The binder in this post covers one continuous patch of its target, a DUF1883 domain-containing protein from Staphylococcaceae. The heart of the patch is a target strand running from Ser73 to Phe79, where small serines give way to the large side chains of Tyr74, Phe76, Tyr78 and Phe79. Beside it lies a second strand, with Glu17, Val18 and Lys19. Asp21 adds a negative charge at one edge, and a loop from Ala3 to Pro6 forms another. It is a mixed surface: greasy rings, small polar groups and a few charges. Everything here, structures and outcomes alike, is computed by a model rather than measured in a lab.

The target: MVAKIPTFESNGSLTVEVKLDNASNVILVNKINYRKYLKGQRFSYYGGYFDRNPAVITINESGIFYLIVDSSSYSFRYF

The binder is a small designed protein that lays its first strand alongside the target's Ser72 to Phe76, backbone to backbone. The loop before that strand reaches Phe76 to Phe79, and its later strands lean on the Ala3 to Pro6 loop.

The starting design: DEEDEEDDIDLSKGEYVRVFLVREPIESEESFQRLLRYIRRKSPKGGKVFVLLFVNEEGYKKSHRRRLRRRLRKEGFEVKIRN

Predicted complex (target, then binder):
Amino acid sequence: MVAKIPTFESNGSLTVEVKLDNASNVILVNKINYRKYLKGQRFSYYGGYFDRNPAVITINESGIFYLIVDSSSYSFRYF
Amino acid sequence: DEEDEEDDIDLSKGEYVRVFLVREPIESEESFQRLLRYIRRKSPKGGKVFVLLFVNEEGYKKSHRRRLRRRLRKEGFEVKIRN
Repeated sequence: MVAKIPTFESNGSLTVEVKLDNASNVILVNKINYRKYLKGQRFSYYGGYFDRNPAVITINESGIFYLIVDSSSYSFRYF
Repeated sequence: DEEDEEDDIDLSKGEYVRVFLVREPIESEESFQRLLRYIRRKSPKGGKVFVLLFVNEEGYKKSHRRRLRRRLRKEGFEVKIRN
């Protein structure tokens, strides 16, 4: 059973800012790599481990991107 | 119209949205009050709440999501519930 997670459509530029309660991994993945993630396979991503707020990820490619945060609660916004 | 019943929060650019990952079914008054206290602690001023529910199998039906959304909105939150 897989929960749906925040998803964004990029028109060639996307910035996602995340506020964390605790240091966490924050990543953005495209659709292909999201499917790999769901299957437990190796995948490519933007972002990583953040220990300061806000965690900021800026990407410069088009497509659908998925936000994965390894925390039970967090805030996000996007541009 | 189905999106209006289940997910009606406006995810505007530049505006922060609080996400909660809830792994237990919210089926009792006790579980709802625990969830509400947690949400209030993290979002004391109310606001936009995106609740992600991890329930095994058929834990949440459309009517359960609708009821939870309504109850949280009564408490002052703009709510989007997904599972």

Changes are tried in small groups, always on the running best. A mutant replaces the running best only if it is predicted to bind better; otherwise all its changes are dropped.

Would making lysine 13 to alanine and arginine 18 to histidine together give me a better binder than I have now? Lys13, in the loop before the first strand, lies against the target's Tyr78 and Phe79. Arg18, on that strand, forms a salt bridge with the target's Asp21, hydrogen-bonds to Ser73 and rests on Ser73, Tyr74 and Ser75. No, a worse binder is predicted, and both changes are dropped. Ala13 still meets Tyr78 but loses Phe79, while His18 keeps only a hydrogen bond to Ser75. Histidine is shorter than arginine and usually uncharged, so the lost pairing with Asp21 probably contributes, though the two changes can't be separated.

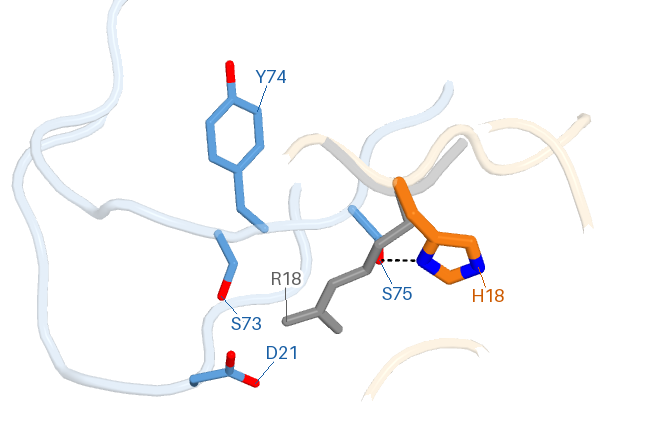
Arginine 18 to histidine, with the old side chain in gray, the new one in orange and the target's Asp21, Ser73, Tyr74 and Ser75 in blue. Throughout, dashed lines are the polar contacts of just the one model drawn; a bond that most other predictions lack is treated as absent in the text.

Is this binder improved by glutamate 15 to histidine, tyrosine 16 to glutamate and leucine 53 to lysine? Glu15 and Tyr16 sit in the loop leading into the first strand. Glu15 only grazes the target's Phe76 and Arg77, but Tyr16 hydrogen-bonds to Glu17 and covers Lys19, Ser75, Phe76 and Arg77. Leu53, on the second strand, has no lasting contact. It appears not; binding is predicted to worsen, and the running best stands. Glu16 gains a salt bridge with the target's Lys19 and a hydrogen bond to Ser75, but gives up Phe76 and Arg77. His15 grazes the same residues as before, and Lys53 now rests on Ala3. The contacts don't show which of the three changes carries the cost.

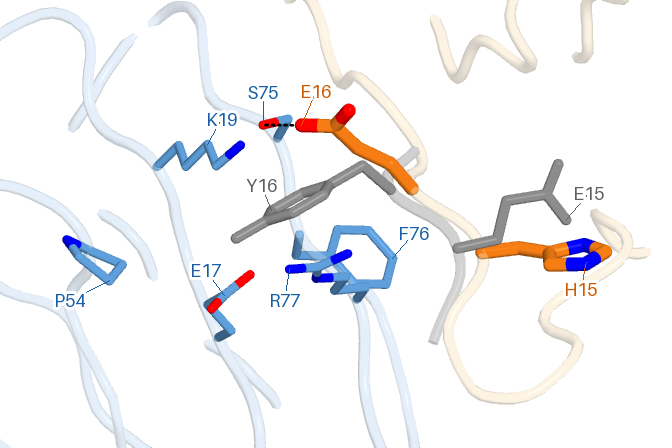
Tyrosine 16 to glutamate and glutamate 15 to histidine, near the target's Glu17, Lys19, Ser75, Phe76 and Arg77.

Tighter or looser binding after valine 17 to tyrosine and tyrosine 38 to asparagine? Val17, on the first strand, pairs backbone to backbone with the target's Phe76 and lies against its side chain. Tyr38, on the second helix, hydrogen-bonds to Ser72. Looser, by the model's estimate, so neither change is kept. Tyr17 holds on to both of its contacts with Phe76, while Asn38 touches nothing steadily. Next door, Arg18 loses its packing on Ser73 and Ser75, and the backbone of Val19 loses a hydrogen bond to Ser73. Tyrosine is much bulkier than valine, and that may be what unsettles its neighbors.

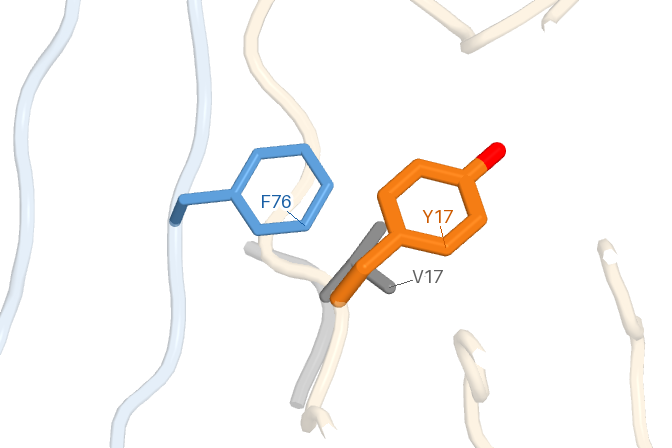
Valine 17 to tyrosine, facing the target's Phe76.

Is it correct to say that the variant with arginine 18 to methionine and valine 19 to isoleucine outperforms the running best in binding the target? Arg18 holds Asp21 and Ser73, as before. Val19, its neighbor on the first strand, pairs with the target's Tyr74 through its backbone and nestles against Tyr74 and Phe76. Incorrect; it is predicted to underperform by a wide margin, and it is set aside. The model places the binder elsewhere on the target, with the backbone of Met18 hydrogen-bonded to Asn25 and Ile19 against Tyr49. Methionine has no charge to offer Asp21, which may help explain why the original placement is lost.

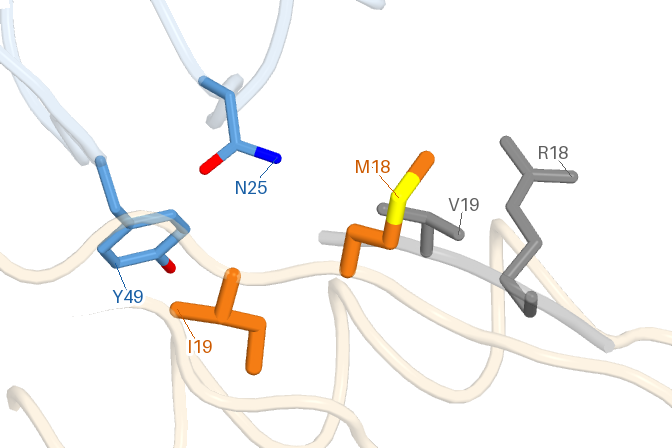
Arginine 18 to methionine and valine 19 to isoleucine, with the old binder laid onto the new pose near the target's Asn25 and Tyr49.

Evaluate phenylalanine 20 to tyrosine, leucine 21 to phenylalanine and asparagine 83 to methionine: better binder, worse binder, or equivalent? Phe20 and Leu21 finish the first strand, Phe20 lying on the target's Ser73 and Leu21 pairing with and lying on Ser72. Asn83, at the very end of the chain, just reaches Lys4. Worse binder, the model predicts, so the running best is unchanged. Yet Tyr20 and Phe21 keep the contacts of the residues they replace, and Met83 merely brushes Ala3 as well as Lys4. The visible losses are nearby, where Arg18 no longer packs on Ser73 and Val19's backbone gives up its hydrogen bond to the same residue. That leaves the result only partly explained.

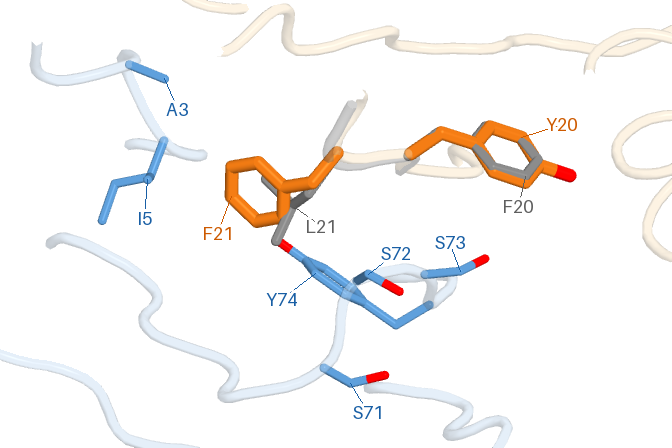
Leucine 21 to phenylalanine and phenylalanine 20 to tyrosine, near the target's Ser71, Ser72, Ser73 and Tyr74.

How do valine 19 to glutamate, phenylalanine 20 to isoleucine and arginine 82 to tyrosine alter the way the binder recognises the target? Val19 sits mid-strand against the target's Tyr74 and Phe76, Phe20 lies on Ser73, and Arg82, on the third strand, rests on Lys4. Recognition is predicted to worsen badly, and all three changes are abandoned. The model can't settle on a trustworthy placement, so there are no new contacts to read. A charged glutamate is a poor match for the two aromatic rings that valine touches, which makes it a likely contributor, but nothing here isolates it.

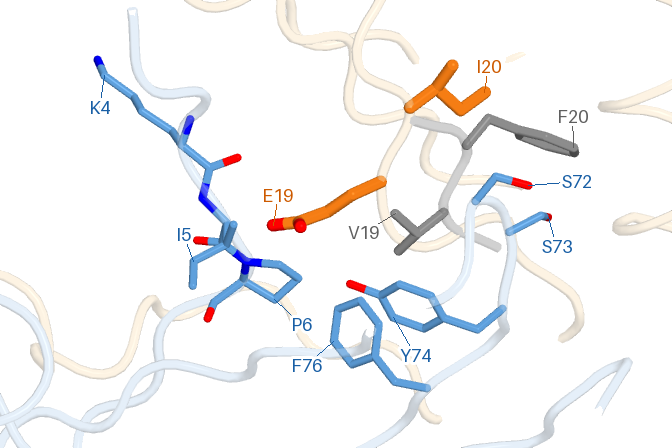
Valine 19 to glutamate and phenylalanine 20 to isoleucine, laid onto the earlier design's pose near the target's Ser72, Ser73, Tyr74 and Phe76.

Would glycine 14 to valine plus tyrosine 16 to aspartate give me a better binder than I have now? Both residues are in the loop before the first strand. Gly14 works entirely through its backbone, bonding to the target's Arg77 and Tyr78, while Tyr16 spreads over Lys19, Ser75, Phe76 and Arg77 and hydrogen-bonds to Glu17. No, a far worse binder is expected, and the running best stays put. Again the model gives no placement reliable enough to interpret. Valine adds bulk where glycine has no side chain at all, and this may crowd the loop, though the aspartate could matter just as much.

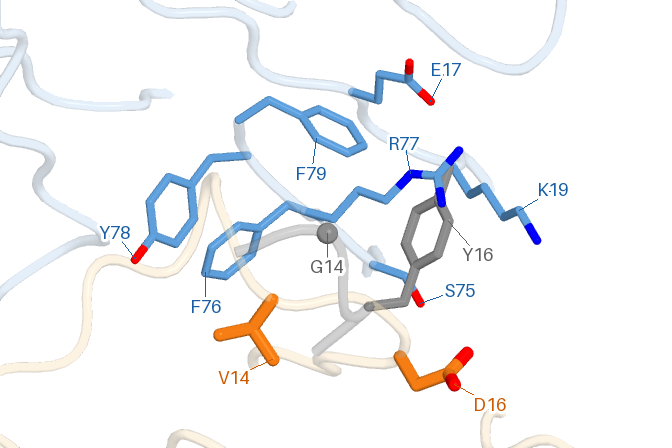
Tyrosine 16 to aspartate and glycine 14 to valine, laid onto the earlier design's pose near the target's Lys19, Phe76, Arg77 and Tyr78.

Is this binder improved by leucine 52 to glutamate and phenylalanine 54 to tryptophan? These residues face the target's other edge: Leu52, on the second strand, lies against Ile5, and Phe54, just beyond it, against Ala3. It appears not; predicted binding worsens, and both originals return. The binder takes up a different position, in which Glu52 has no steady partner and Trp54 rests on the target's Arg42 and Phe43. A charged glutamate is a poor substitute for leucine beside a greasy isoleucine, which may be part of the reason.

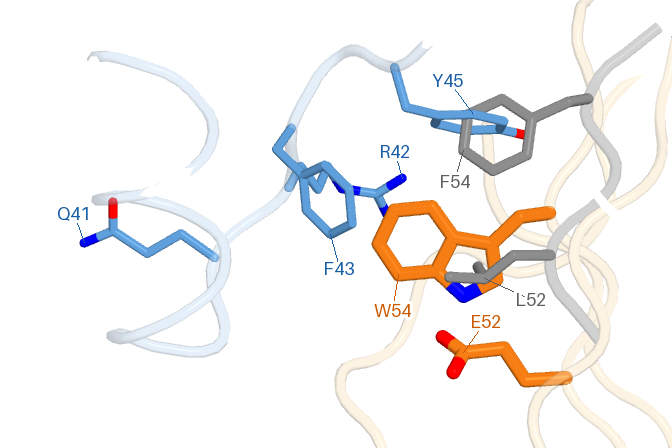
Phenylalanine 54 to tryptophan and leucine 52 to glutamate, with the old binder laid onto the new pose near the target's Arg42 and Phe43.

Tighter or looser binding after glutamate 6 to aspartate, tyrosine 38 to glutamate and phenylalanine 50 to leucine? Glu6, on the first helix, touches nothing on the target. Tyr38, on the second helix, hydrogen-bonds to Ser72, and Phe50, on the second strand, packs against Pro6. Tighter, the model predicts, and all three changes carry forward into a new running best. Oddly, the altered residues gain nothing themselves: Asp6 and Glu38 lack steady contacts, and Leu50 only skims Pro6. The gains come from unchanged binder residues. Ile9 now meets the target's Thr7, the backbone of Leu53 hydrogen-bonds to Lys4, and Phe54 moves from Ala3 to Lys4. The contacts don't say which change brings this about.

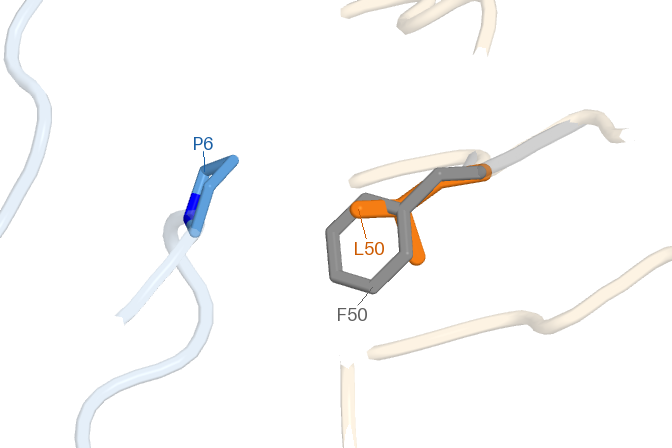
Phenylalanine 50 to leucine, beside the target's Pro6.

Is it correct to say that the variant with valine 17 to isoleucine, valine 19 to isoleucine and glutamate 38 to tyrosine outperforms the running best in binding the target? The two valines pair with the target's Phe76 and Tyr74 along the first strand, while Glu38 has no steady contact. Incorrect; it is predicted to fall far short, and the changes are dropped. The binder moves to another site, where Ile17 touches nothing, Ile19 lies on Tyr49, and Tyr38 packs on Ala23, Ser24 and Tyr49 while hydrogen-bonding to Asn25 and Asp70. The earlier mutant with isoleucine at 19 also ends up against Tyr49. Even isoleucine's small extra bulk may be unwelcome there, although other changes came along both times.

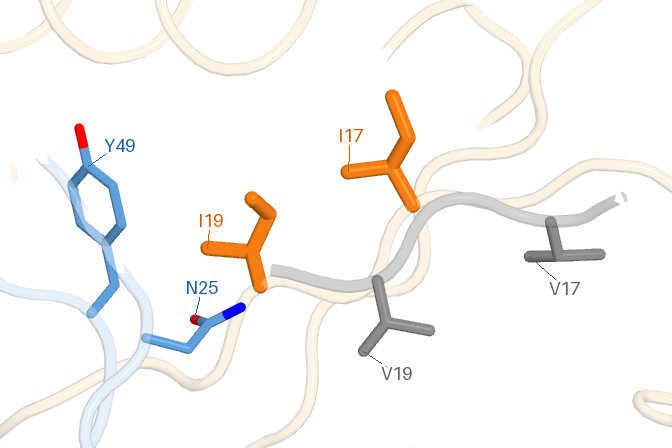
Valine 19 to isoleucine and valine 17 to isoleucine, with the old binder laid onto the new pose near the target's Asn25 and Tyr49.

Evaluate tyrosine 16 to isoleucine and phenylalanine 20 to lysine: better binder, worse binder, or equivalent? In the running best, Tyr16 covers the target's Lys19, Ser75, Phe76 and Arg77 from the loop, and Phe20 lies on Ser73 from the strand. Much worse binder, by prediction, so both aromatics stay. The binder shifts, Ile16 merely skims Ser75, Phe76 and Arg77, and Lys20 hovers at Ser72 and Ser73. Leu11 does pick up Phe8 and Tyr78, but Arg18 loses its hold on Ser73 and Ser75. Isoleucine brings neither an aromatic ring for this surface nor a charge for Lys19, a plausible part of the loss.

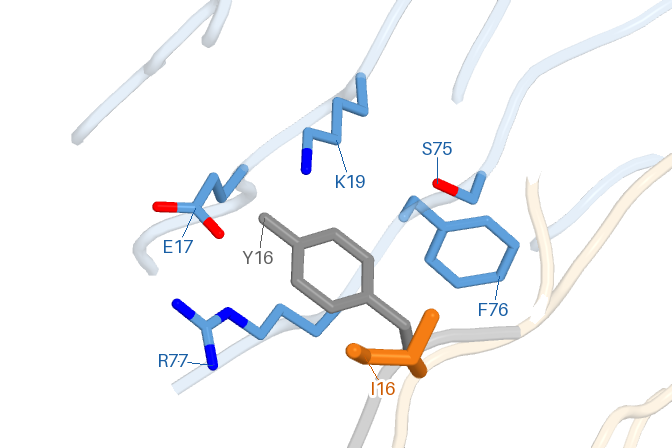
Tyrosine 16 to isoleucine, near the target's Lys19, Ser75, Phe76 and Arg77.

How do aspartate 10 to leucine, tyrosine 16 to glutamate and leucine 21 to histidine alter the way the binder recognises the target? Asp10 is in a loop away from the target, Tyr16 lies over Lys19, Ser75, Phe76 and Arg77, and Leu21 pairs with and covers Ser72. Recognition is predicted to be essentially unchanged, so the running best keeps its place. Leu10 still touches nothing. Glu16 again forms a salt bridge with the target's Lys19 and hydrogen-bonds to Ser75, losing Phe76 and Arg77. His21 keeps its pairing with Ser72, adds a hydrogen bond to the backbone of Ser71 and reaches Tyr74. The new polar contacts may roughly offset the lost aromatic cover.

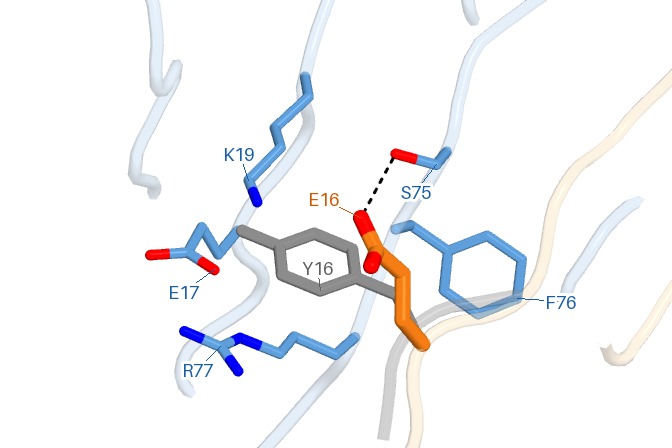
Tyrosine 16 to glutamate, near the target's Glu17, Lys19, Ser75, Phe76 and Arg77.

Would lysine 13 to proline with phenylalanine 54 to aspartate give me a better binder than I have now? Lys13 lies along the target's Tyr78 and Phe79, and at the other edge Phe54 rests on Lys4. No, the prediction is a worse binder, and neither change survives. Pro13 keeps Tyr78 but not Phe79, and Asp54 has no steady contact. The binder shifts, and the hydrogen bonds to Lys4 from Leu53's backbone and Arg82's side chain disappear. Aspartate lacks phenylalanine's bulk, which may weaken the grip on this edge, but the proline could share the blame.

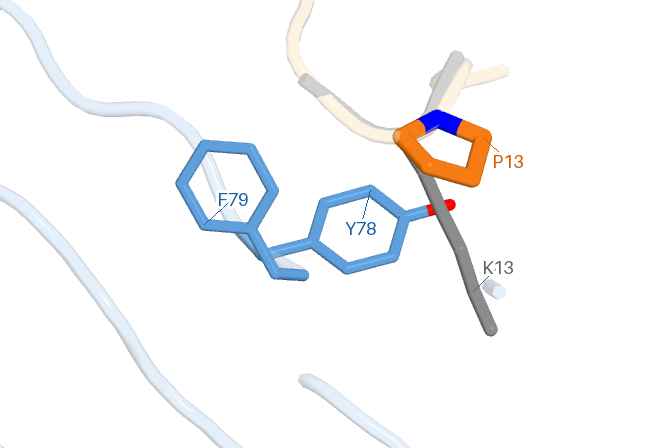
Lysine 13 to proline, near the target's Tyr78 and Phe79.

Is this binder improved by glutamate 15 to methionine and lysine 42 to glutamate? Glu15 grazes the target's Phe76 and Arg77 from the loop, and Lys42, on the second helix, forms a salt bridge with Asp21. It appears not; binding is predicted to worsen greatly, and the running best holds. Met15 grazes the same pair, but Glu42 now places a negative charge close to the negative Asp21. Replacing attraction with repulsion is the likeliest reason, given how little changes around residue 15.

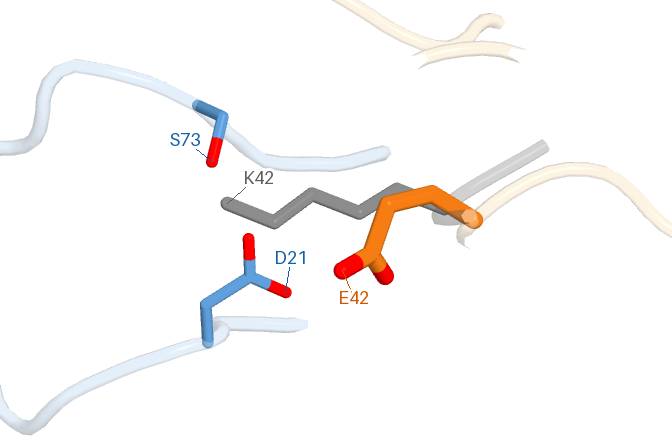
Lysine 42 to glutamate, near the target's Asp21 and Ser73.

Tighter or looser binding after isoleucine 9 to glutamine and leucine 53 to lysine? Ile9, in the loop after the first helix, packs on the target's Thr7, and Leu53 hydrogen-bonds to Lys4 through its backbone. Looser, and by a large predicted margin, so both changes go. Gln9 loses Thr7, and Lys53 loses the backbone bond and only skims Ala3 and Lys4. Ser12 picks up Phe76 and Tyr78, without rescuing the prediction. Bringing a positive lysine near the target's own Lys4 may be unfavorable, though the loss at position 9 is mixed in.

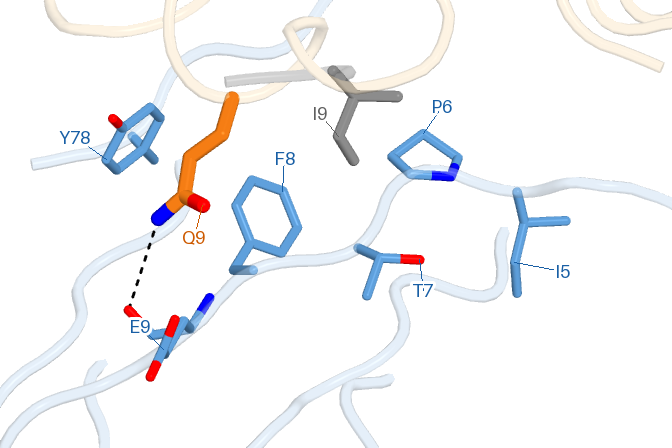
Isoleucine 9 to glutamine, near the target's Pro6, Thr7, Phe8 and Tyr78.

Is it correct to say that the variant with aspartate 10 to glycine and leucine 21 to methionine outperforms the running best in binding the target? Asp10 has no contact to lose, and Leu21 pairs with and covers Ser72 at the end of the first strand. Incorrect; predicted performance is on par, and the running best remains. Gly10 is just as idle, and Met21 keeps both contacts with Ser72. Leucine and methionine are both nonpolar and similar in size, which fits the small effect.

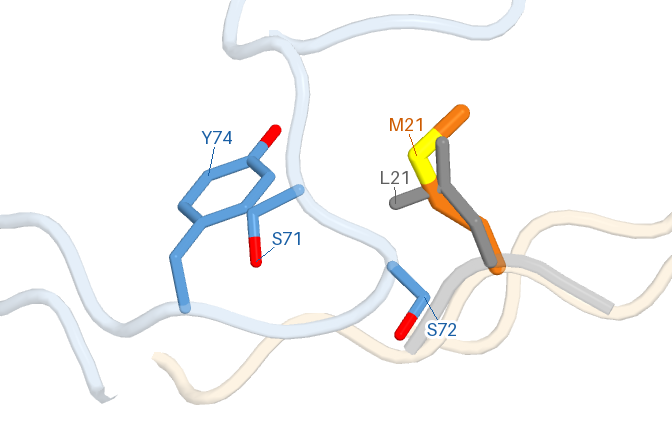
Leucine 21 to methionine, near the target's Ser71, Ser72 and Tyr74.

Evaluate tyrosine 16 to tryptophan and phenylalanine 32 to tyrosine: better binder, worse binder, or equivalent? Tyr16 still lies over the target's Lys19, Ser75, Phe76 and Arg77, while Phe32, on the second helix, is out of reach of the target. Better binder, the model predicts, and both changes are carried forward. Trp16 keeps everything tyrosine covered and adds Glu17 and Val18. Tyr32 still makes no contact. Tryptophan's larger aromatic surface is the likelier source of the gain, though the change at 32 was never tested apart from it.

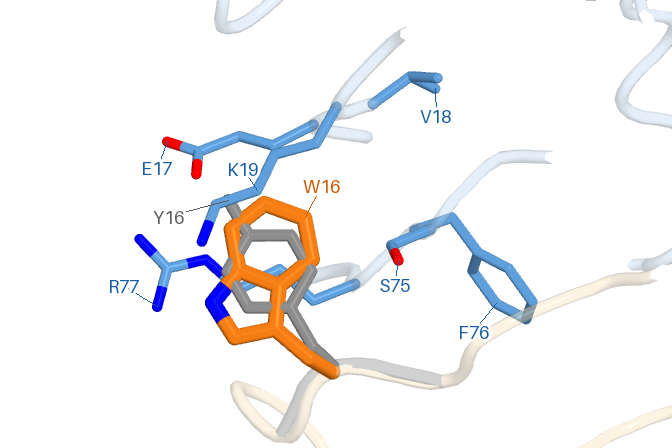
Tyrosine 16 to tryptophan, near the target's Glu17, Val18, Lys19, Ser75, Phe76 and Arg77.

How do arginine 18 to glutamate and phenylalanine 20 to leucine alter the way the binder recognises the target? Arg18 still bridges to Asp21, hydrogen-bonds to Ser73 and covers Ser73 and Tyr74, with Phe20 lying on Ser73. Recognition is predicted to worsen sharply, and both residues are restored. Glu18 hydrogen-bonds to Ser75 but can't form a salt bridge with the negative Asp21, and Leu20 only skims Ser72 and Ser73. Trp16 also loses Val18. The reversed charge at 18 is the likeliest cause, with leucine's part unresolved.

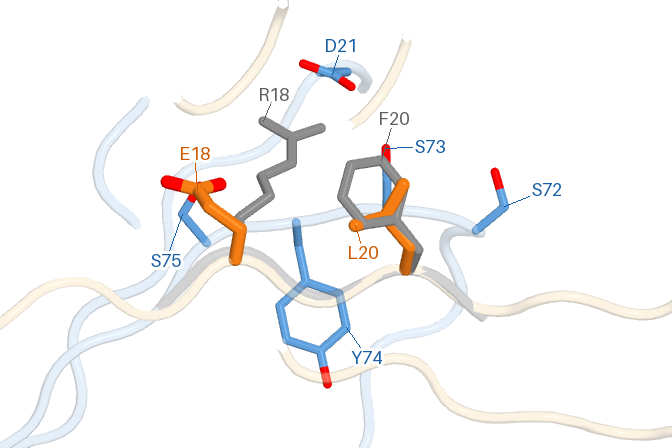
Arginine 18 to glutamate and phenylalanine 20 to leucine, near the target's Asp21, Ser73, Tyr74 and Ser75.

Would serine 43 to threonine and valine 55 to lysine give me a better binder than I have now? Both residues sit in loops, and neither has a steady contact with the target. No, an equivalent binder is predicted, so the running best is retained. Thr43 remains clear of the target, and Lys55 only brushes Met1. Some contacts with Lys4 slip away while Arg18 regains Ser75. Two positions this far from the main contacts would be expected to matter little.

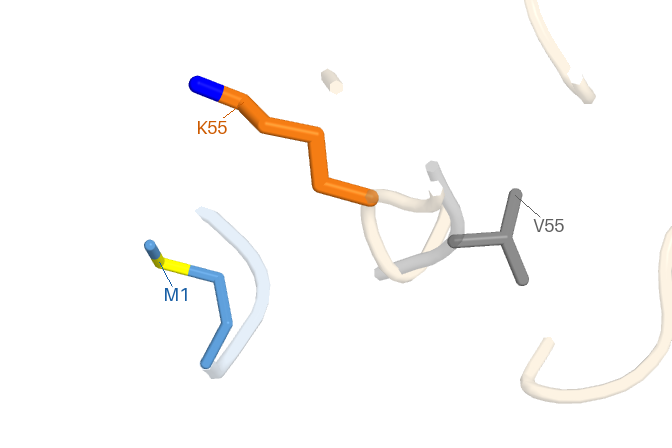
Valine 55 to lysine, with the old binder laid onto the new pose near the target's Met1.

The best design overall is therefore the one with Trp16 and Tyr32, which also carries Asp6, Glu38 and Leu50 from the earlier improvement. It is predicted to bind far better than the starting design.

The final design: DEEDEDDDIDLSKGEWVRVFLVREPIESEESYQRLLREIRRKSPKGGKVLVLLFVNEEGYKKSHRRRLRRRLRKEGFEVKIRN

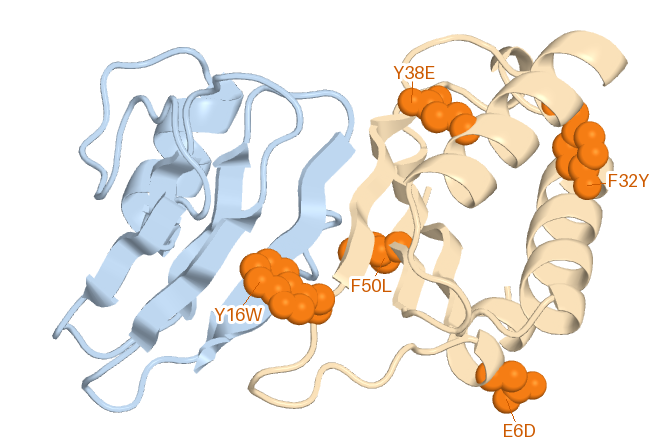
The whole final complex, with the target in pale blue, the binder in pale orange and the side chains that differ from the start shown as orange spheres.

So what does this target want from a binder? The predictions favor a large aromatic residue at 16, spread over the target's Lys19, Phe76 and Arg77. Tryptophan looks best and tyrosine serves. Glutamate can pair with Lys19, but its results are mixed, and the mutants with isoleucine or aspartate there fare far worse.

Next comes positive charge facing Asp21. Arginine at 18 and lysine at 42 both form salt bridges with it. Histidine, methionine and glutamate at 18 all appear in losing mutants, as does glutamate at 42, so a negative charge at either position is best avoided.

Along the first strand, the predictions favor compact valines at 17 and 19, pairing with Phe76 and Tyr74. Larger or charged replacements lose each time, though always in company. Phenylalanine at 20 also looks worth keeping, with the same caveat. Position 21 is more forgiving: methionine and histidine come out level there, while phenylalanine appears only in a losing group.

In the loop before the strand, a long lysine at 13 reaches both Tyr78 and Phe79, and glycine at 14 lets the backbone bond to Tyr78. At the other edge, greasy side chains at 52 and 54 and an arginine at 82 hold the Ile5 and Lys4 region. Acidic replacements at 52 and 54 appear only in losing mutants, as does lysine at 53, close to the target's own Lys4.

Positions without steady contacts, such as 10, 43 and 55, seem free to vary. Position 38 is a useful caution: its tyrosine makes a hydrogen bond at the start, yet the design predicted to be best does without it. A contact in a model is a clue to what matters, not proof.